# Designing a minibinder against MoaD

The target was molybdenum cofactor biosynthesis protein MoaD, from a hydrocarbon metagenome.

Target sequence: MKVNLRFFARFRELIGTEVEVDAEDGATVADAIRQACAGSPEGRAAIFSDSGTFQEHVILMLNGKRLDAGIAADTKVADGDLIAVFPPVAGG

Starting binder: DNESKKELKKLAKAIIKIIDKAKKNGSDLKKAKKIIRKLVKKMAAIAEDVSEKAEEQVEEAEEEADSMEDDEVSMSIFKELLIQFLASLN

Modelled complex:
Amino acid sequence: MKVNLRFFARFRELIGTEVEVDAEDGATVADAIRQACAGSPEGRAAIFSDSGTFQEHVILMLNGKRLDAGIAADTKVADGDLIAVFPPVAGG
Amino acid sequence: DNESKKELKKLAKAIIKIIDKAKKNGSDLKKAKKIIRKLVKKMAAIAEDVSEKAEEQVEEAEEEADSMEDDEVSMSIFKELLIQFLASLN
Repeated sequence: MKVNLRFFARFRELIGTEVEVDAEDGATVADAIRQACAGSPEGRAAIFSDSGTFQEHVILMLNGKRLDAGIAADTKVADGDLIAVFPPVAGG
Repeated sequence: DNESKKELKKLAKAIIKIIDKAKKNGSDLKKAKKIIRKLVKKMAAIAEDVSEKAEEQVEEAEEEADSMEDDEVSMSIFKELLIQFLASLN
């Protein structure tokens, strides 16, 4: 199933503007984002901690609606889904 | 440069209002996208007077406005981009 991801700010530079992944049945939002980072170790490290959870205050959207990072591992994707990933707002 | 920062905030807020109205009223999203692109270009003309970071963020907004689909999902994502931009200007 085809899932599209859009990355913003430093994630766009590290990973790319738009990534399409072919996700397995039962894949979650977190799985799709992890798959999109496969070619970018720096991007993966910017989004996920060493333990595999999202870095603090990463902003996720699923189909235009904010999604708590804490439930992204439990939220399944569907064909044609659009995921947007923003870094936290950081001073300077 | 307070004046430039205030104008930049005003333009970003205006775009958010356009998105909210278009979503609420079921307005022509293609027309809304055209107006948004025009307003983002105005932001770009001002952004360098505010900061290098603001200039980079507005360039990203220009790219997104040019490439995004004219559907409700894309408009919601663009609104979030502008919310994050406004937060960064504080």

Every structure and outcome here is a computer prediction, untested at the bench.

## Helix 4 and its neighbor

The first design changed the binder's glutamate 80 to methionine, glutamine 84 to histidine and serine 88 to threonine. On the target, Glu80 had touched Met61 and Phe86 and paired with Arg66, Gln84 had met Ile59 and Val89, and Ser88 had grazed Val89.

This variant was predicted to bind more tightly than the start and became the incumbent. Met80 traded the salt bridge for contact with the target's Ile59, and Thr88 rested on its Val89. His84 lay against the target's Phe86, Pro87 and Val89, hydrogen bonding to the Pro87 backbone. Fuller nonpolar coverage probably helped.

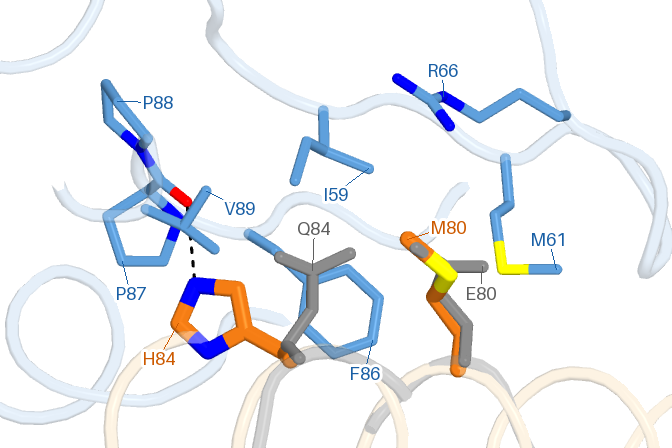
Glutamine 84 to histidine and glutamate 80 to methionine near the target's Met61, Phe86 and Pro87, with old side chains gray, new ones orange and target residues blue. Only one of the repeated predictions is pictured each time, with dashes for its possible hydrogen bonds; the text follows the consensus of the predictions, so the two can differ.

Next came glutamate 64 to aspartate, serine 74 to asparagine and leucine 81 to alanine. Glu64 had engaged the target's Arg6, Arg12 and Phe8, Leu81 had touched its Phe86, and Ser74 had lacked a steady partner.

I read the prediction as stronger binding, and all three changes stayed. Asp64 kept only the target's Arg12, Asn74 hydrogen bonded to its Arg6, and Ala81 met both phenylalanines. Smaller side chains perhaps let the helices settle closer.

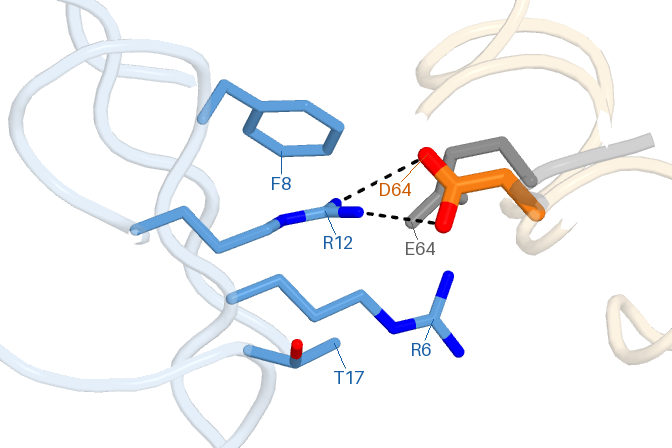
Glutamate 64 to aspartate beside the target's Arg6, Phe8 and Arg12.

Then we had serine 76 to threonine, methionine 80 to isoleucine and histidine 84 to asparagine. Ser76 had touched the target's Gly64, while the other two had flanked its Phe86.

The predicted verdict was far worse. The binder could not be placed reliably, possibly because shorter side chains at 80 and 84 covered too little surface.

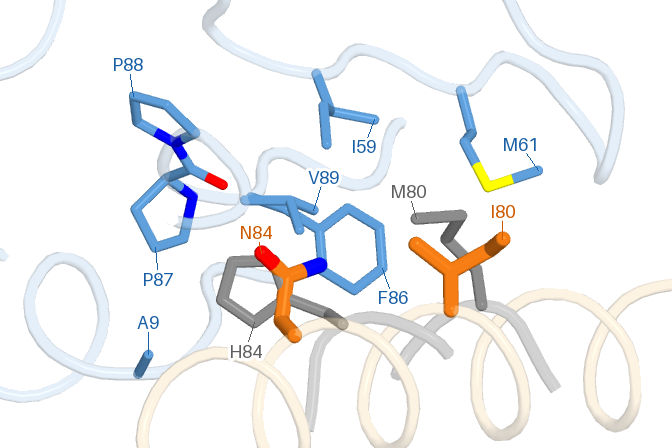
Histidine 84 to asparagine and methionine 80 to isoleucine near the target's Ile59, Met61 and Phe86.

## Helix 3 and the target's arginines

The following design changed leucine 29 to tyrosine, glutamate 60 to aspartate and leucine 86 to isoleucine. Only Glu60 had engaged the target, through Arg12 and the Ala9 backbone.

It was predicted to bind more tightly and replaced the incumbent. Asp60 kept the salt bridge but lost the backbone hydrogen bond, and the other two stayed off the interface. These contacts left the gain unexplained.

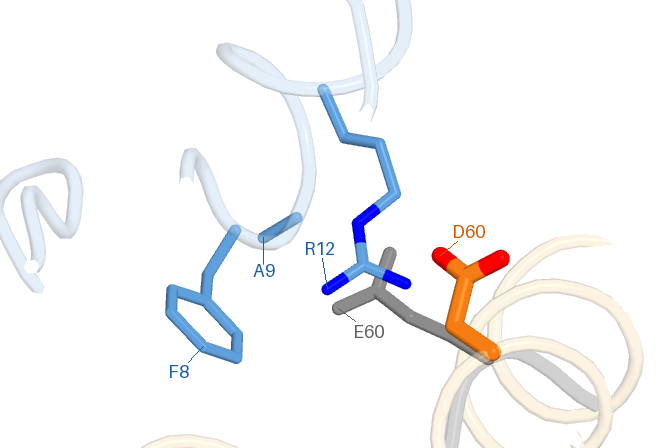
Glutamate 60 to aspartate beside the target's Ala9 and Arg12.

Now consider glutamate 56 to phenylalanine, aspartate 60 to phenylalanine and isoleucine 77 to aspartate. On the target, Glu56 had sat near the like-charged Glu13, Asp60 had paired with Arg12, and Ile77 had nestled among Phe8, Leu82 and Ala84.

I took the prediction to mean much weaker binding. No trustworthy arrangement emerged. Burying a charge in a greasy patch is costly, so I suspected Asp77 most.

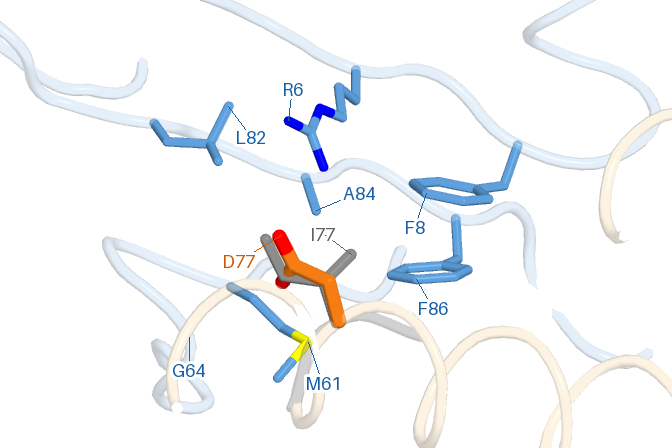
Isoleucine 77 to aspartate, overlaid on the earlier pose, among the target's Phe8, Leu82 and Ala84.

Another design combined lysine 53 to tryptophan, glutamate 56 to aspartate, valine 73 to isoleucine and asparagine 74 to alanine. Lys53 had been free, while the others had, respectively, neighbored the target's Glu13, touched its Asn63 and bonded to its Arg6.

In a word, the prediction was neutral, and the incumbent stood. Ile73 retained its contact and the rest had none, suggesting that Asn74's hydrogen bond was dispensable.

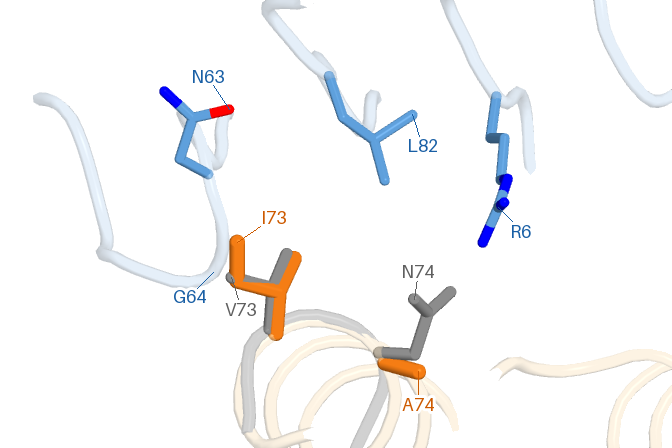
Valine 73 to isoleucine and asparagine 74 to alanine near the target's Arg6 and Asn63.

Next were glutamine 57 to leucine, aspartate 60 to leucine, glutamate 63 to lysine and aspartate 64 to glycine. Both aspartates had paired with the target's Arg12, Gln57 had brushed its Ala9, and Glu63 had held nothing steadily.

This variant was expected to bind far less tightly. Of the four, only Leu60 touched the target, at Phe8. The binder's Glu59 took up Arg12, apparently a poor substitute for two aspartates, and glycine may have loosened the helix.

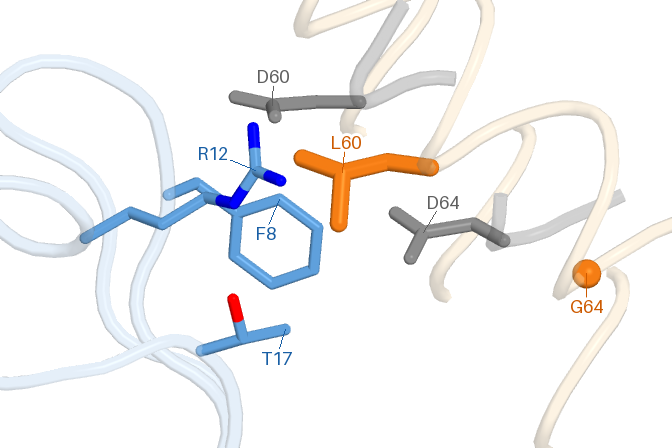
Aspartate 60 to leucine and aspartate 64 to glycine near the target's Phe8 and Arg12.

Then came aspartate 60 to glutamate, glutamate 63 to leucine and asparagine 74 to glutamine. Asp60 had held the target's Arg12 and Asn74 its Arg6, with Glu63 unengaged.

My reading was that predicted binding weakened. Both contacts survived, and Glu60 regained the target's Ala9 backbone, but it also approached the target's Glu13. That repulsion may have counted against it.

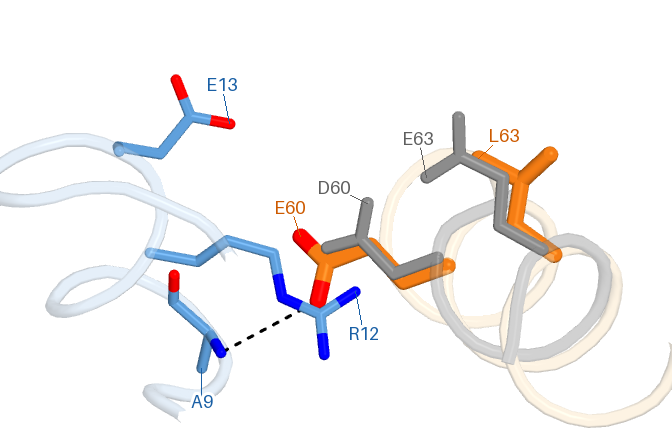
Aspartate 60 to glutamate and glutamate 63 to leucine near the target's Arg12 and Glu13.

## Across both contact helices

The next design changed valine 73 to glutamine, asparagine 74 to aspartate and histidine 84 to arginine. On the target, these had met Asn63, Arg6 and the Phe86–Val89 stretch, respectively.

The computed result, briefly, was much worse. Gln73 added the target's Leu82, and Asp74 paired with its Arg6. Arg84 kept the backbone bond but exchanged histidine's packing for the target's Ile59, so the ring's fit probably mattered.

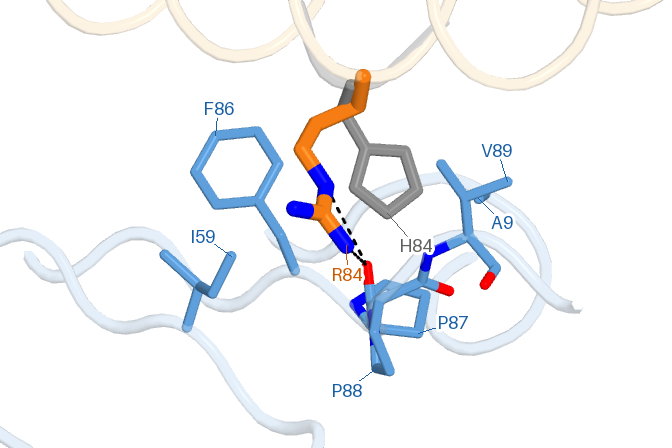
Histidine 84 to arginine near the target's Ile59, Phe86 and Pro87.

We then had aspartate 60 to isoleucine, aspartate 64 to arginine and alanine 87 to glycine. The aspartates had shared the target's Arg12, and Ala87 had rested on its Val89.

Predicted binding was less tight than the incumbent's. Ile60 still touched the target's Arg12, but Arg64 only grazed its Arg6, and Gly87 its Val89. Losing both salt bridges was the likeliest cost.

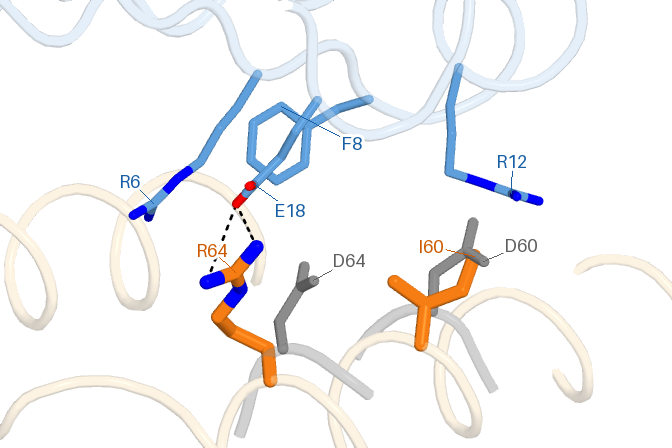
Aspartate 64 to arginine and aspartate 60 to isoleucine near the target's Arg6 and Arg12.

Next came lysine 53 to glutamate, glutamine 57 to tyrosine, aspartate 64 to asparagine and asparagine 74 to arginine. The first two had made little or no contact; Asp64 had held the target's Arg12 and Asn74 its Arg6.

I read this prediction as a large loss of affinity. Asn64 switched to the target's Arg6. Arg74 reached the target's Glu18 and Leu82 but also sat near that arginine, which plausibly repelled it.

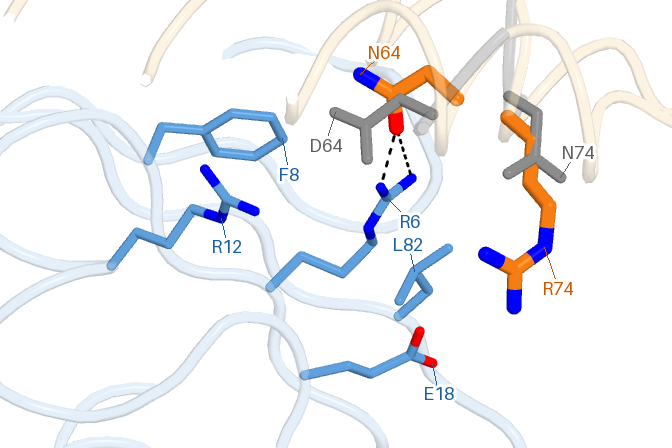
Asparagine 74 to arginine and aspartate 64 to asparagine near the target's Arg6, Arg12 and Glu18.

Another design carried glutamine 57 to lysine, aspartate 64 to tyrosine, isoleucine 77 to leucine and alanine 87 to valine. Their respective target partners had been Ala9 (faintly), Arg12, the Phe8 patch and Val89.

Summed up, the prediction was far worse. Leu77 lost the target's Phe8, and Tyr64 left its Arg12 for Arg6. Either might have hurt, although the binder's Glu63 picked up Arg12.

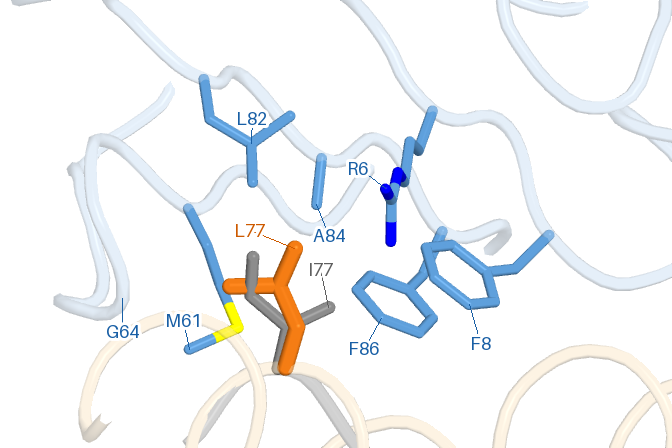
Isoleucine 77 to leucine among the target's Phe8, Leu82 and Ala84.

Then came aspartate 64 to alanine, asparagine 74 to glutamine and histidine 84 to lysine, at positions that had held the target's Arg12, Arg6 and Phe86–Val89 stretch.

This variant was predicted to bind far less tightly. Its placement was uncertain, perhaps because both an acid and a ring had gone from the interface.

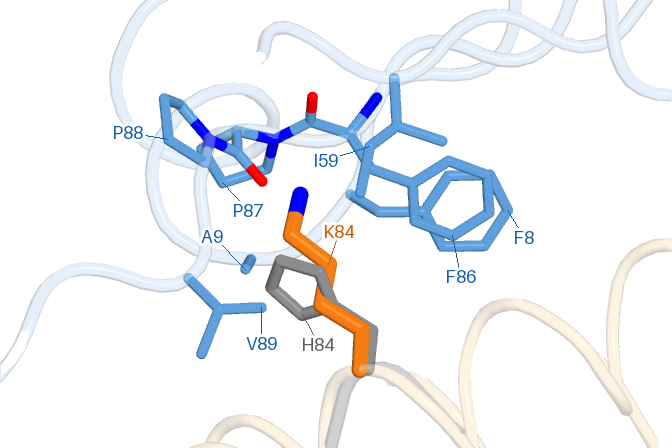
Histidine 84 to lysine, overlaid on the earlier pose, near the target's Phe86, Pro87 and Val89.

The following design changed aspartate 60 to serine, valine 73 to alanine and threonine 88 to glutamate. These had contacted the target's Arg12, Asn63 and, lightly, Val89.

My reading was that predicted binding hardly moved, and the incumbent stayed. Ser60 barely reached the target's Arg12, but the binder's Glu63 paired with it, and Asp64 gained the target's Arg6. Glu88 bonded to the target's Ala90 backbone. Neighboring acids apparently could cover for Asp60.

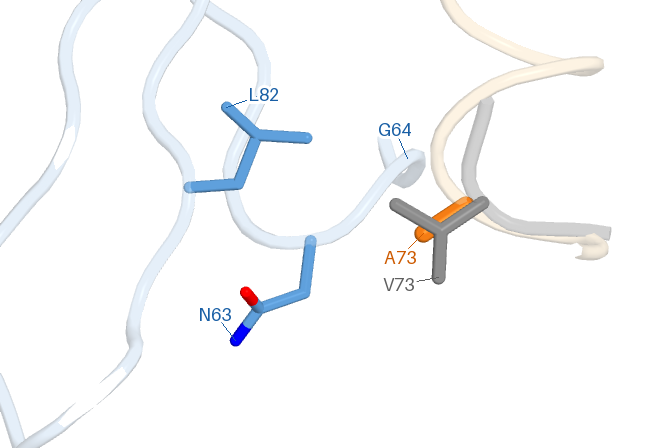
Valine 73 to alanine near the target's Asn63, Gly64 and Leu82.

## The nonpolar face of helix 4

Next were valine 73 to isoleucine, isoleucine 77 to phenylalanine, alanine 81 to phenylalanine and histidine 84 to phenylalanine. Together these positions had spanned the target's Asn63, Phe8, Phe86 and Pro87.

The modelled verdict was much worse. The binder shifted, Phe77 spread across the target's Asn4–Arg6 and Leu82–Ala84 strands, and Phe84 lacked histidine's backbone bond. Three large rings probably overfilled the interface.

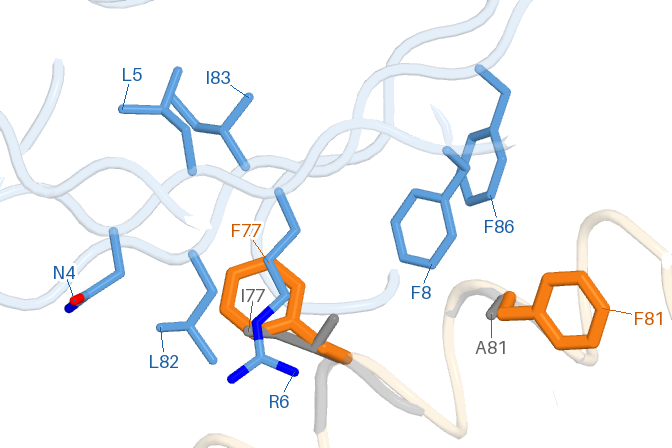
Isoleucine 77 and alanine 81 to phenylalanine near the target's Phe8, Leu82 and Phe86, with the old binder overlaid on the new pose.

We then had aspartate 60 to asparagine, methionine 80 to isoleucine and alanine 87 to tyrosine. On the target, Asp60 had paired with Arg12, Met80 had covered Ile59, Met61 and Phe86, and Ala87 had touched Val89.

Binding was expected to be less tight than the incumbent's. Tyr87 kept its contact, but Asn60 lost the salt bridge and Ile80 fell short of the target's Ile59. Both losses may have contributed.

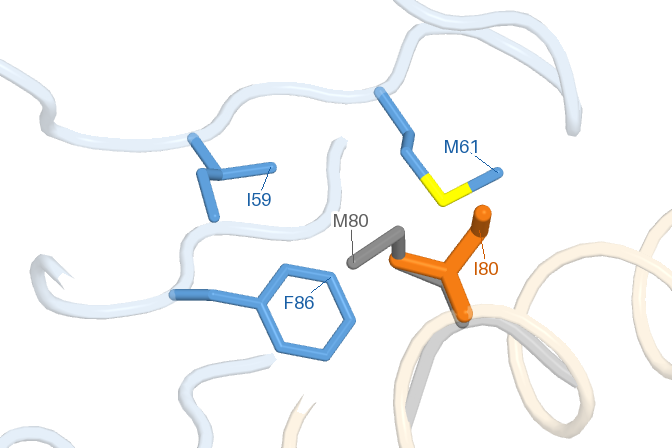
Methionine 80 to isoleucine beside the target's Ile59, Met61 and Phe86.

## The rim and beyond

Another design changed glutamate 3 to methionine, aspartate 28 to glycine, glutamate 56 to lysine and aspartate 71 to asparagine. Only Glu56 had lain close to the target, beside Glu13.

I read the prediction as stronger binding, and all four changes were kept. Lys56 merely brushed the target's Glu13, and the others made no steady contact. Relief of repulsion was plausible, though Asp56 had also escaped it in a design with no predicted gain.

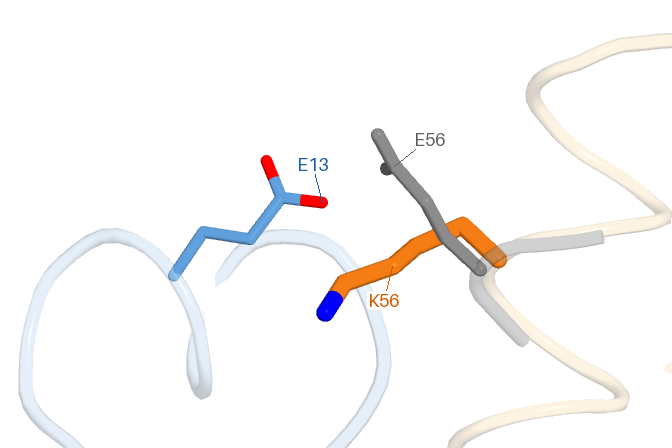
Glutamate 56 to lysine beside the target's Glu13.

## What the target wanted

That design was the overall best, with a confidently modelled interface and far better predicted binding than the start.

Final binder: DNMSKKELKKLAKAIIKIIDKAKKNGSGYKKAKKIIRKLVKKMAAIAEDVSEKAEKQVEDAEEDADSMEDNEVNMSIFKMALIHFIATLN

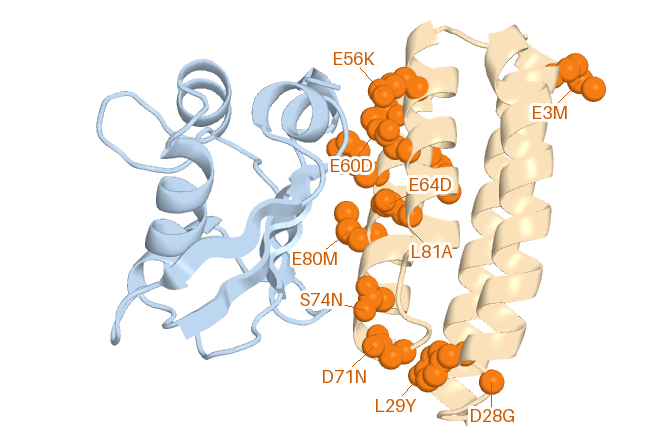
The final complex, with the target pale blue, the binder pale orange and side chains that differ from the start as orange spheres.

Changes always came in groups, so each position's role remained an inference. On the binder's helix 4, the predictions favored isoleucine at 77 against the target's Phe8, Leu82 and Ala84, and a long, flexible methionine at 80 across its Ile59, Met61 and Phe86. They favored small alanines at 81 and 87, and histidine at 84, which combined ring packing with a hydrogen bond to the target's Pro87 backbone.

On helix 3, they favored short acids facing the target's Arg12, at 64 more consistently than at 60, and perhaps no acid at 56 beside its Glu13. Binder positions 73 and 74 tolerated some variation. The predictions argued against removing the acid at 64, replacing Ile77 or His84, shortening Met80, placing positive charge beside the target's arginines, or crowding helix 4 with large rings.